User: A phenylalanine flanked by two aspartates marks a loop at this site on a cold shock domain-containing protein from an Acidimicrobiales bacterium. The binder is a nanobody, and numbering runs sequentially along each chain.

Target: MAGGTGRVEVWHPDEGWGVIVADGAPGPIWAHLSVIEGSSYRPLDVDDLVDVEWEPASQDDFDLRATWVRPTTPRPEERAP

Starting nanobody: QVQLQESGGGLVQAGGSLRLSCTYSGQTELIKWMGWFRQAPGKERETVATIKFKDDSTQYADAVKGRFTISRDNAKDTVYLEMNSLKPEDTAVYYCASRLYGSRSPNELNWGQGTQVTVSS

The predicted pose of the binder on its target:
């Protein structure tokens, strides 16, 4: 199981997918909204920081697919300890 | 998005050499491959050379094999085209282009503005 910290580099909200670049990943990671922790209601935006786990895959032009994504970019309401 | 800027074009005598440079910036970790293309007056734009960022593997048009070399320097965010033994038929506008991960269109490329290379006999 491979994972690390990353940043959302592309997000297509109308199609529900995007691209994450992560520390330790050998290339860009294809990510679908369905693997975002906390439900499909939590959108990603470009430049969001994430924890991400990924697996090898033959997904379109990508070699890696996300299996789990947790946004870590602070929001004002989410910064409380 | 990735921004591309070519430089190094000019006028050169047949048999001479030039090195073109293409600096890239922006979302550079999304680059799948980059290449040089050229368009001579009255002709279609054609691929000259490509380099894949994953493994640095290269491909060349037959017309330039043995004379041109594509390379890159990640420390300078630059791709080069070393052009040797230039011929008048190499005269063209040379374009740098990149293919990115995450595009909606599978054939979409990002293009530079182009640089003129003129080879006089």
């Amino acid at each position: 199981m491979a994972g690390g910290t990353g940043r959302v580099e592309v997000w297509h909200p109308d199609e529900g997918w995007g691209v994450i670049v992560a520390d330790g990943a050998p290339g860009p990671i294809w990510a679908h909204l369905s693997v975002i922790e906390g439900s499909s209601y939590r959108p990603l935006d470009v430049d969001d920081l994430v924890d991400v786990e990924w697996e090898p895959a033959s997904q379109d032009d990508f070699d890696l697919r996300a299996t789990w994504v947790r946004p870590t970019t602070p929001r004002p309401e989410e910064r409380a300890p | 998005q990735v921004q591309l800027q070519e430089s190094g074009g000019g006028l050169v005598q047949a048999g001479g050499s030039l090195r073109l440079s293409c600096t890239y910036s922006g979302q550079t970790e999304l680059i799948k491959w980059m290449g040089w293309f050229r368009q001579a007056p009255g002709k279609e734009r054609e691929t000259v050379a490509t380099i894949k960022f994953k493994d640095d593997s290269t491909q060349y048009a037959d017309a330039v094999k043995g004379r041109f070399t594509i390379s890159r320097d990640n420390a300078k965010d630059t791709v080069y085209l070393e052009m040797n033994s230039l011929k008048p038929e190499d005269t063209a506008v040379y374009y740098c282009a990149s293919r990115l991960y995450g595009s909606r269109s599978p054939n979409e490329l990002n293009w530079g503005q182009g640089t003129q290379v003129t080879v006089s006999s």

Expert: That is the target's Phe62, and the site also spans strands bearing Glu9, His12 and Trp17. All structures and binding outcomes here are computed, and none has been measured. Each candidate is compared with the template, the best design so far.

User: In the binder's CDR3, Tyr101 rests against the target's Pro28 and Phe62. Does Tyr101 to Trp outperform the template?

Expert: No, it is predicted to underperform badly. No reliable bound arrangement emerges, perhaps because the larger ring does not fit.

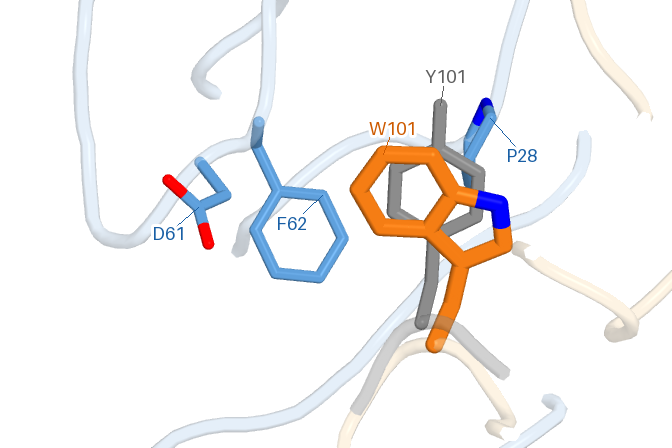
Tyr101 to Trp near Pro28, Asp61 and Phe62, with the old side chain gray, the new one orange and target residues blue. Only one of the repeated predictions is pictured each time, with dashes for its possible hydrogen bonds; the discussion ignores those that don't recur across predictions.

User: Does Tyr101 to Asn leave affinity intact?

Expert: No, predicted affinity drops sharply, and the placement is uncertain. A short amide probably cannot cover the nonpolar faces of Pro28 and Phe62.

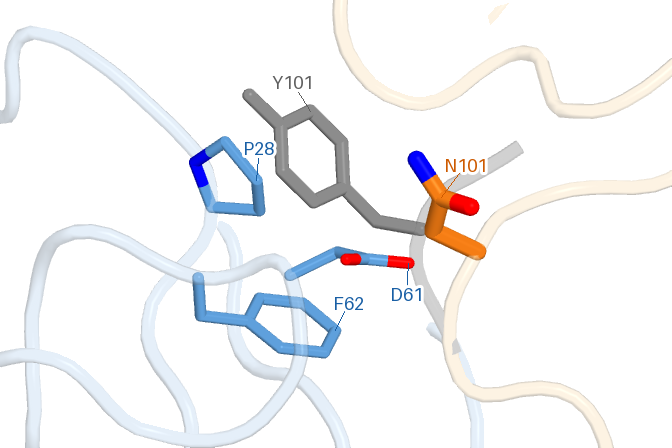
Tyr101 to Asn near Pro28, Asp61 and Phe62.

User: Also in CDR3, Arg104 lies against and hydrogen-bonds to the target's His12, and forms salt bridges with Asp14 and Glu15. Is Arg104 to Asn at least as good as the template?

Expert: No, it falls short in the prediction, with no dependable binding geometry. Losing both reach and positive charge may be the cost.

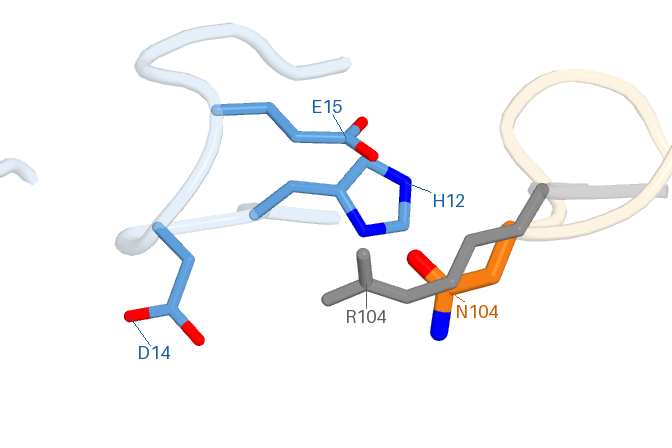
Arg104 to Asn near His12, Asp14 and Glu15.

User: Is Arg104 to Lys favourable for binding?

Expert: Yes, it is predicted to be favourable, and this candidate becomes the template. Lysine keeps the packing on His12 and the salt bridge to Asp14, but gives up the hydrogen bond and the Glu15 pairing. The contacts alone do not explain the gain.

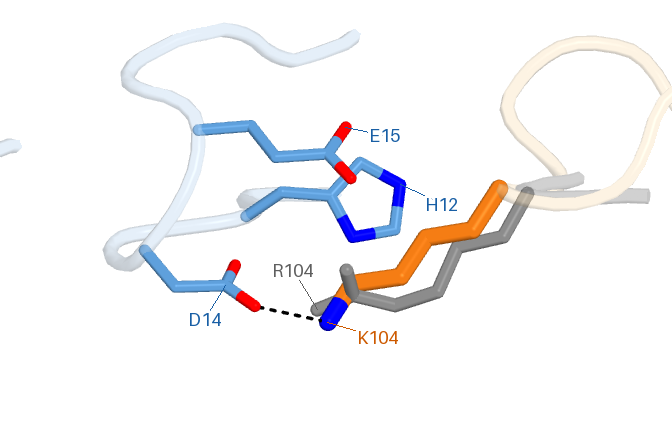
Arg104 to Lys near His12, Asp14 and Glu15.

User: The binder's Gly102 hydrogen-bonds through its backbone to the target's His12. Is the effect of Gly102 to Ser positive, negative or null?

Expert: Strongly negative, as modelled, and the complex is poorly defined. Even a small side chain may crowd the target or disfavour the loop's shape.

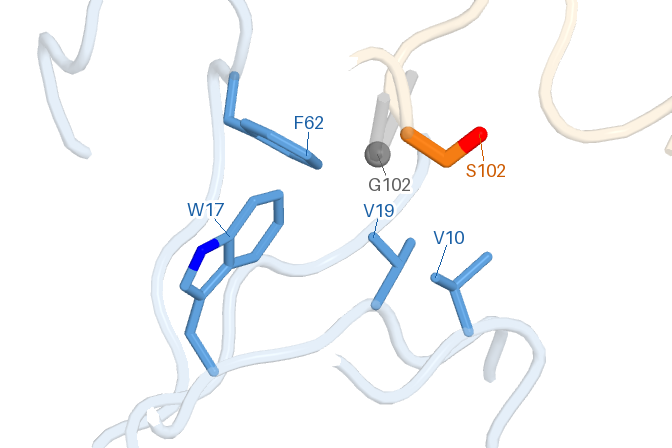
Gly102 to Ser near Val10, Trp17, Val19 and Phe62.

User: Back at the ring touching Pro28 and Phe62, does Tyr101 to Leu beat the template?

Expert: No, it is predicted to underperform. Leucine still meets both residues and also touches the target's Asp61, but probably matches this surface less well than a flat ring.

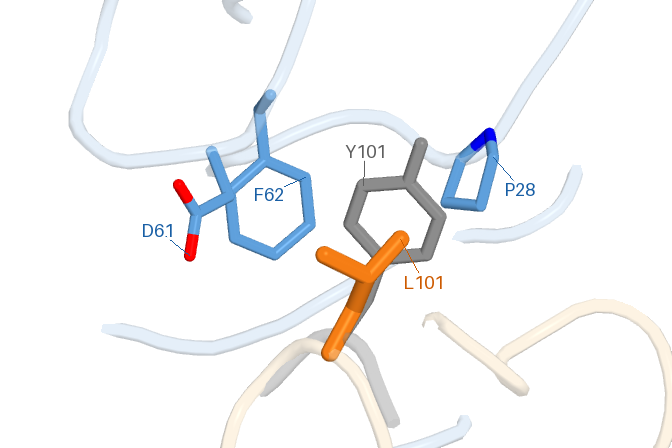
Tyr101 to Leu near Pro28, Asp61 and Phe62.

User: In CDR1, Leu30 nestles against the target's Glu9 and Pro28. Does affinity survive Leu30 to Gln?

Expert: No, computed affinity falls steeply, and no convincing placement is found. A polar amide likely suits this packing role poorly.

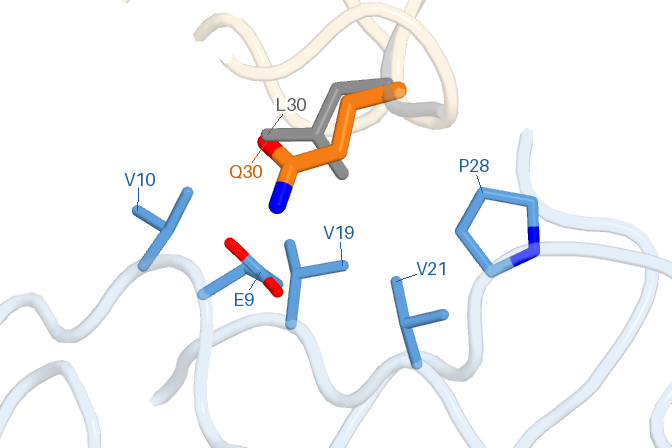
Leu30 to Gln, laid onto the earlier design's pose, near Glu9, Val19, Val21 and Pro28.

User: Does Gly102 to Asp, at the backbone link to His12, meet the template's standard?

Expert: No, it is predicted to fall far short, with the docking unresolved. As with serine, there may be no room for a side chain, and this one also brings negative charge to an acidic target.

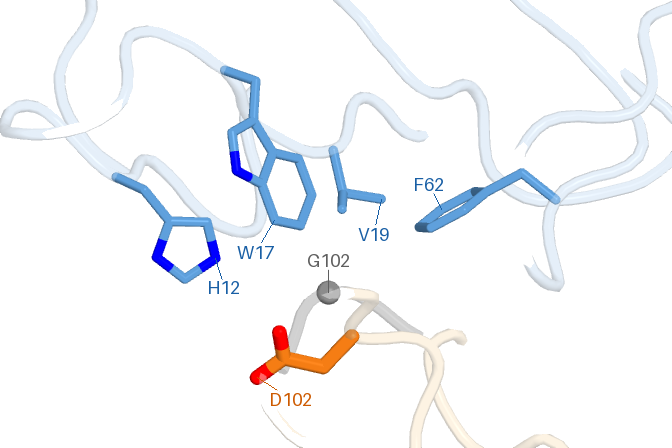
Gly102 to Asp near His12, Trp17, Val19 and Phe62.

User: Is Tyr101 to Glu a favourable change against Pro28 and Phe62?

Expert: No, it is computed to be highly unfavourable, and its position on the target is unclear. A carboxylate is probably costly to bury there, especially near the target's Asp61.

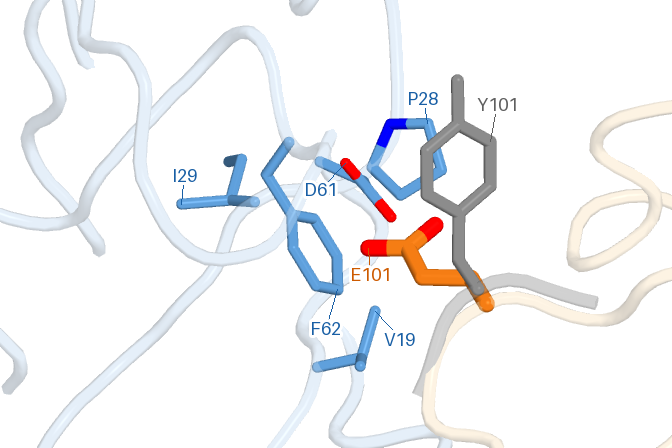
Tyr101 to Glu, laid onto the earlier design's pose, near Pro28, Asp61 and Phe62.

User: The binder's Ser103 only grazes the target's His12 and Trp17. Which way does Ser103 to Trp move affinity?

Expert: The predicted effect is strongly negative, with no trustworthy complex. Such slight contacts do not explain it, though the bulk might disturb CDR3.

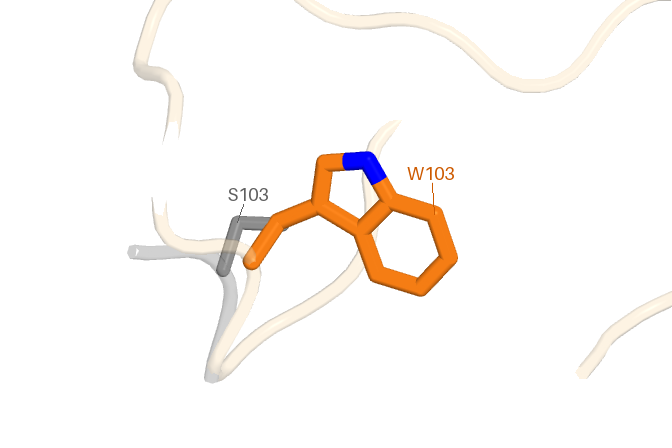
Ser103 to Trp, with no target residue close enough to be drawn.

User: Does Leu30 to Ile, beside Glu9 and Pro28, outperform the template?

Expert: Yes, by a wide predicted margin, and it becomes the template, carrying Lys104 along. Isoleucine touches the same residues, while the binder's Glu29 now lies near the like-charged Glu9 of the target. Those contacts do not account for the gain, but branching nearer the backbone may give a snugger fit.

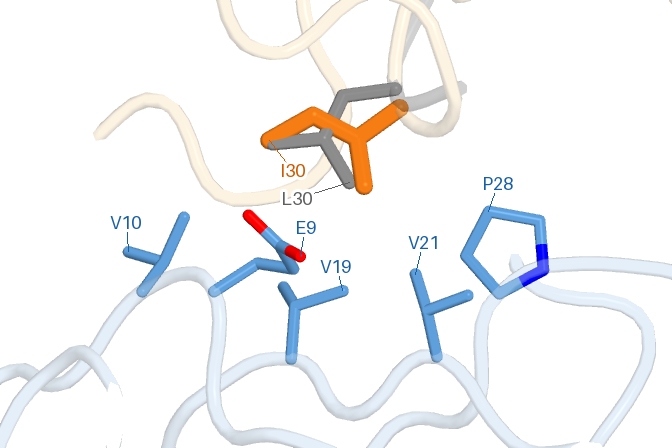
Leu30 to Ile near Glu9, Val19, Val21 and Pro28.

User: In this template, Lys104 leans on the target's His12 without a salt bridge. Does Lys104 to Asn preserve affinity?

Expert: No, modelled affinity drops. Asparagine trades the packing for a hydrogen bond to His12. It also trails arginine in the earlier comparison, suggesting that a long, positive side chain suits this acidic neighbourhood.

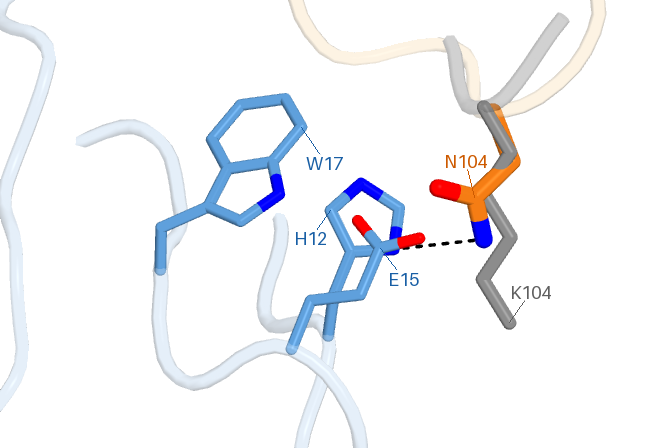
Lys104 to Asn near His12, Glu15 and Trp17.

User: In CDR1, Gln27 hydrogen-bonds to both the backbone and side chain of the target's Glu9. Does Gln27 to His at least match the template?

Expert: No, the prediction puts it far below. Histidine touches and hydrogen-bonds to Glu9, but the backbone bond disappears, and the binder's Ile30 loses contact with Pro28. The stiffer ring may shift CDR1 without offering enough in return.

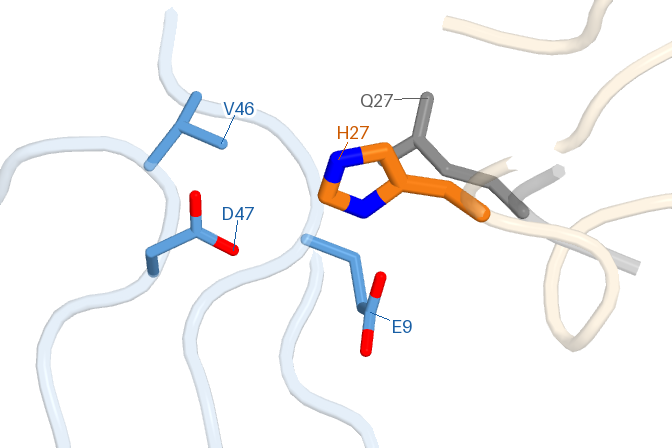
Gln27 to His near Glu9, Val46 and Asp47.

User: Is Tyr101 to Asp favourable at the Pro28 and Phe62 patch?

Expert: No, it is predicted to be very unfavourable, and no clear binding mode appears. Like glutamate, it presumably puts an unwelcome charge on a nonpolar surface.

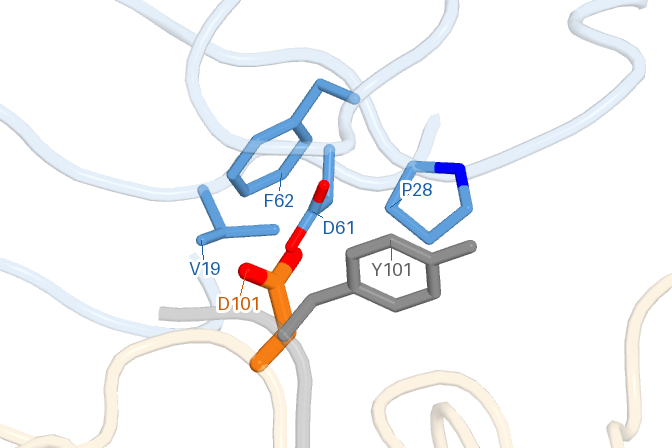
Tyr101 to Asp, laid onto the earlier design's pose, near Pro28, Asp61 and Phe62.

User: Gln27 to Arg replaces the amide bonded to Glu9. Is the effect positive, negative or null?

Expert: About null in the prediction, so the template keeps Gln27. Arginine forms salt bridges with the target's Glu9 and Asp47. These may offset the loss of the backbone bond and of Ile30's contact with Pro28, losses that histidine shares.

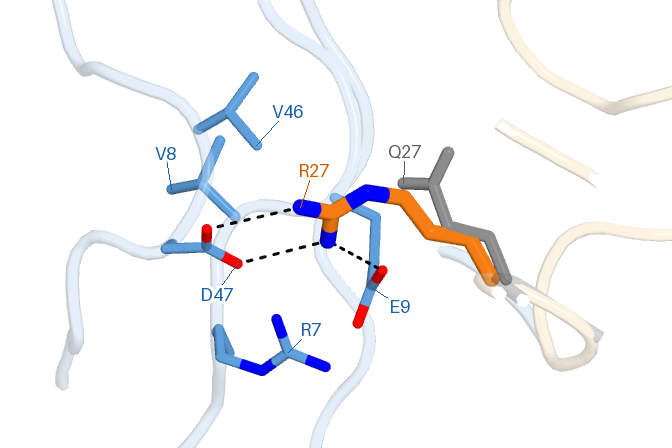
Gln27 to Arg near Glu9, Val46 and Asp47.

User: Ile30 sits against the target's Glu9 and Pro28. Does Ile30 to Val do better than the template?

Expert: No, it is predicted to do much worse. Valine keeps Glu9 but no longer reaches Pro28. It branches as isoleucine does, so length appears to matter too.

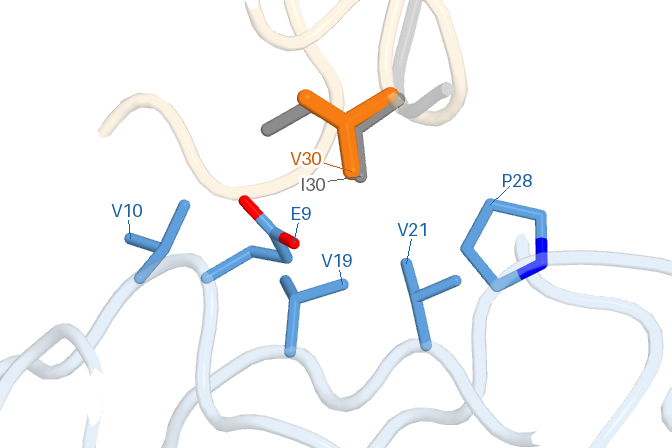
Ile30 to Val near Glu9, Val19, Val21 and Pro28.

User: Does Tyr101 to His, another ring against Pro28 and Phe62, leave affinity intact?

Expert: No, expected affinity drops heavily, and the bound geometry is uncertain. Histidine may be too small and polar to stand in for tyrosine.

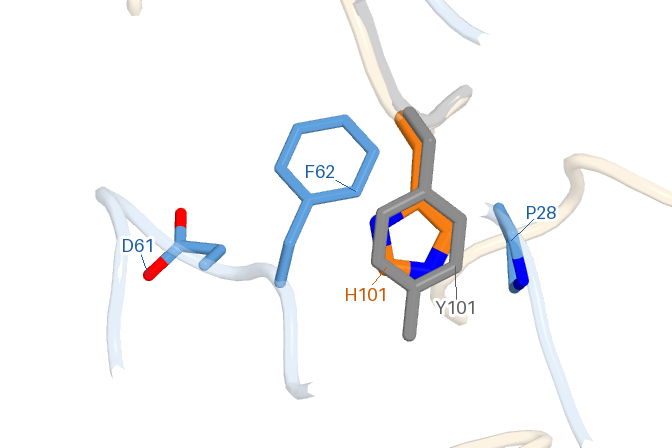
Tyr101 to His near Pro28, Asp61 and Phe62.

User: Which design comes out best overall?

Expert: The one carrying the mutations Arg104 to Lys and Leu30 to Ile. It is predicted to bind far better than the starting nanobody, though confidence in its interface is only moderate.

Final nanobody: QVQLQESGGGLVQAGGSLRLSCTYSGQTEIIKWMGWFRQAPGKERETVATIKFKDDSTQYADAVKGRFTISRDNAKDTVYLEMNSLKPEDTAVYYCASRLYGSKSPNELNWGQGTQVTVSS

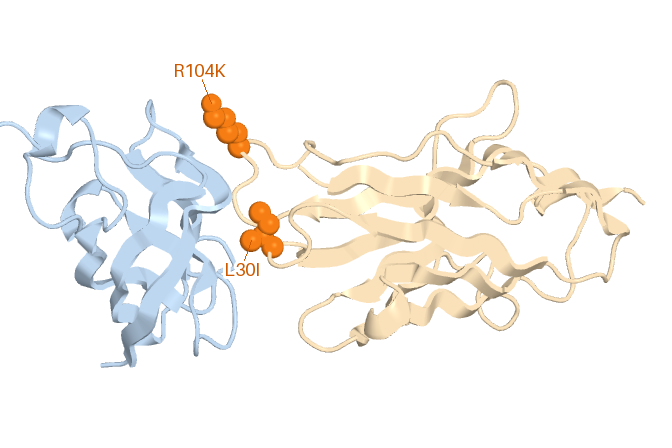
The final complex, target pale blue and binder pale orange, with side chains that differ from the start as orange spheres.

User: What does this target want from a binder?

Expert: The predictions favour closely fitted packing around the target's Pro28. Tyrosine at binder position 101 covers Pro28 and Phe62, with leucine a weaker substitute. Isoleucine at 30 spans Glu9 and Pro28 and is preferred to leucine. Beside the target's His12, they favour glycine at 102 for its backbone hydrogen bond, serine over tryptophan at 103, and a long, positive side chain at 104, lysine ahead of arginine.

At binder position 27, glutamine and arginine serve Glu9 about equally. The binder's Lys32 and Lys54 pair with the target's Asp61 and Asp63, and its Glu29 rests on Val21, although no candidate tests those positions.

The predictions argue against tryptophan, histidine, asparagine or an acid at 101, glutamine or valine at 30, histidine at 27, asparagine at 104, and probably any side chain at 102.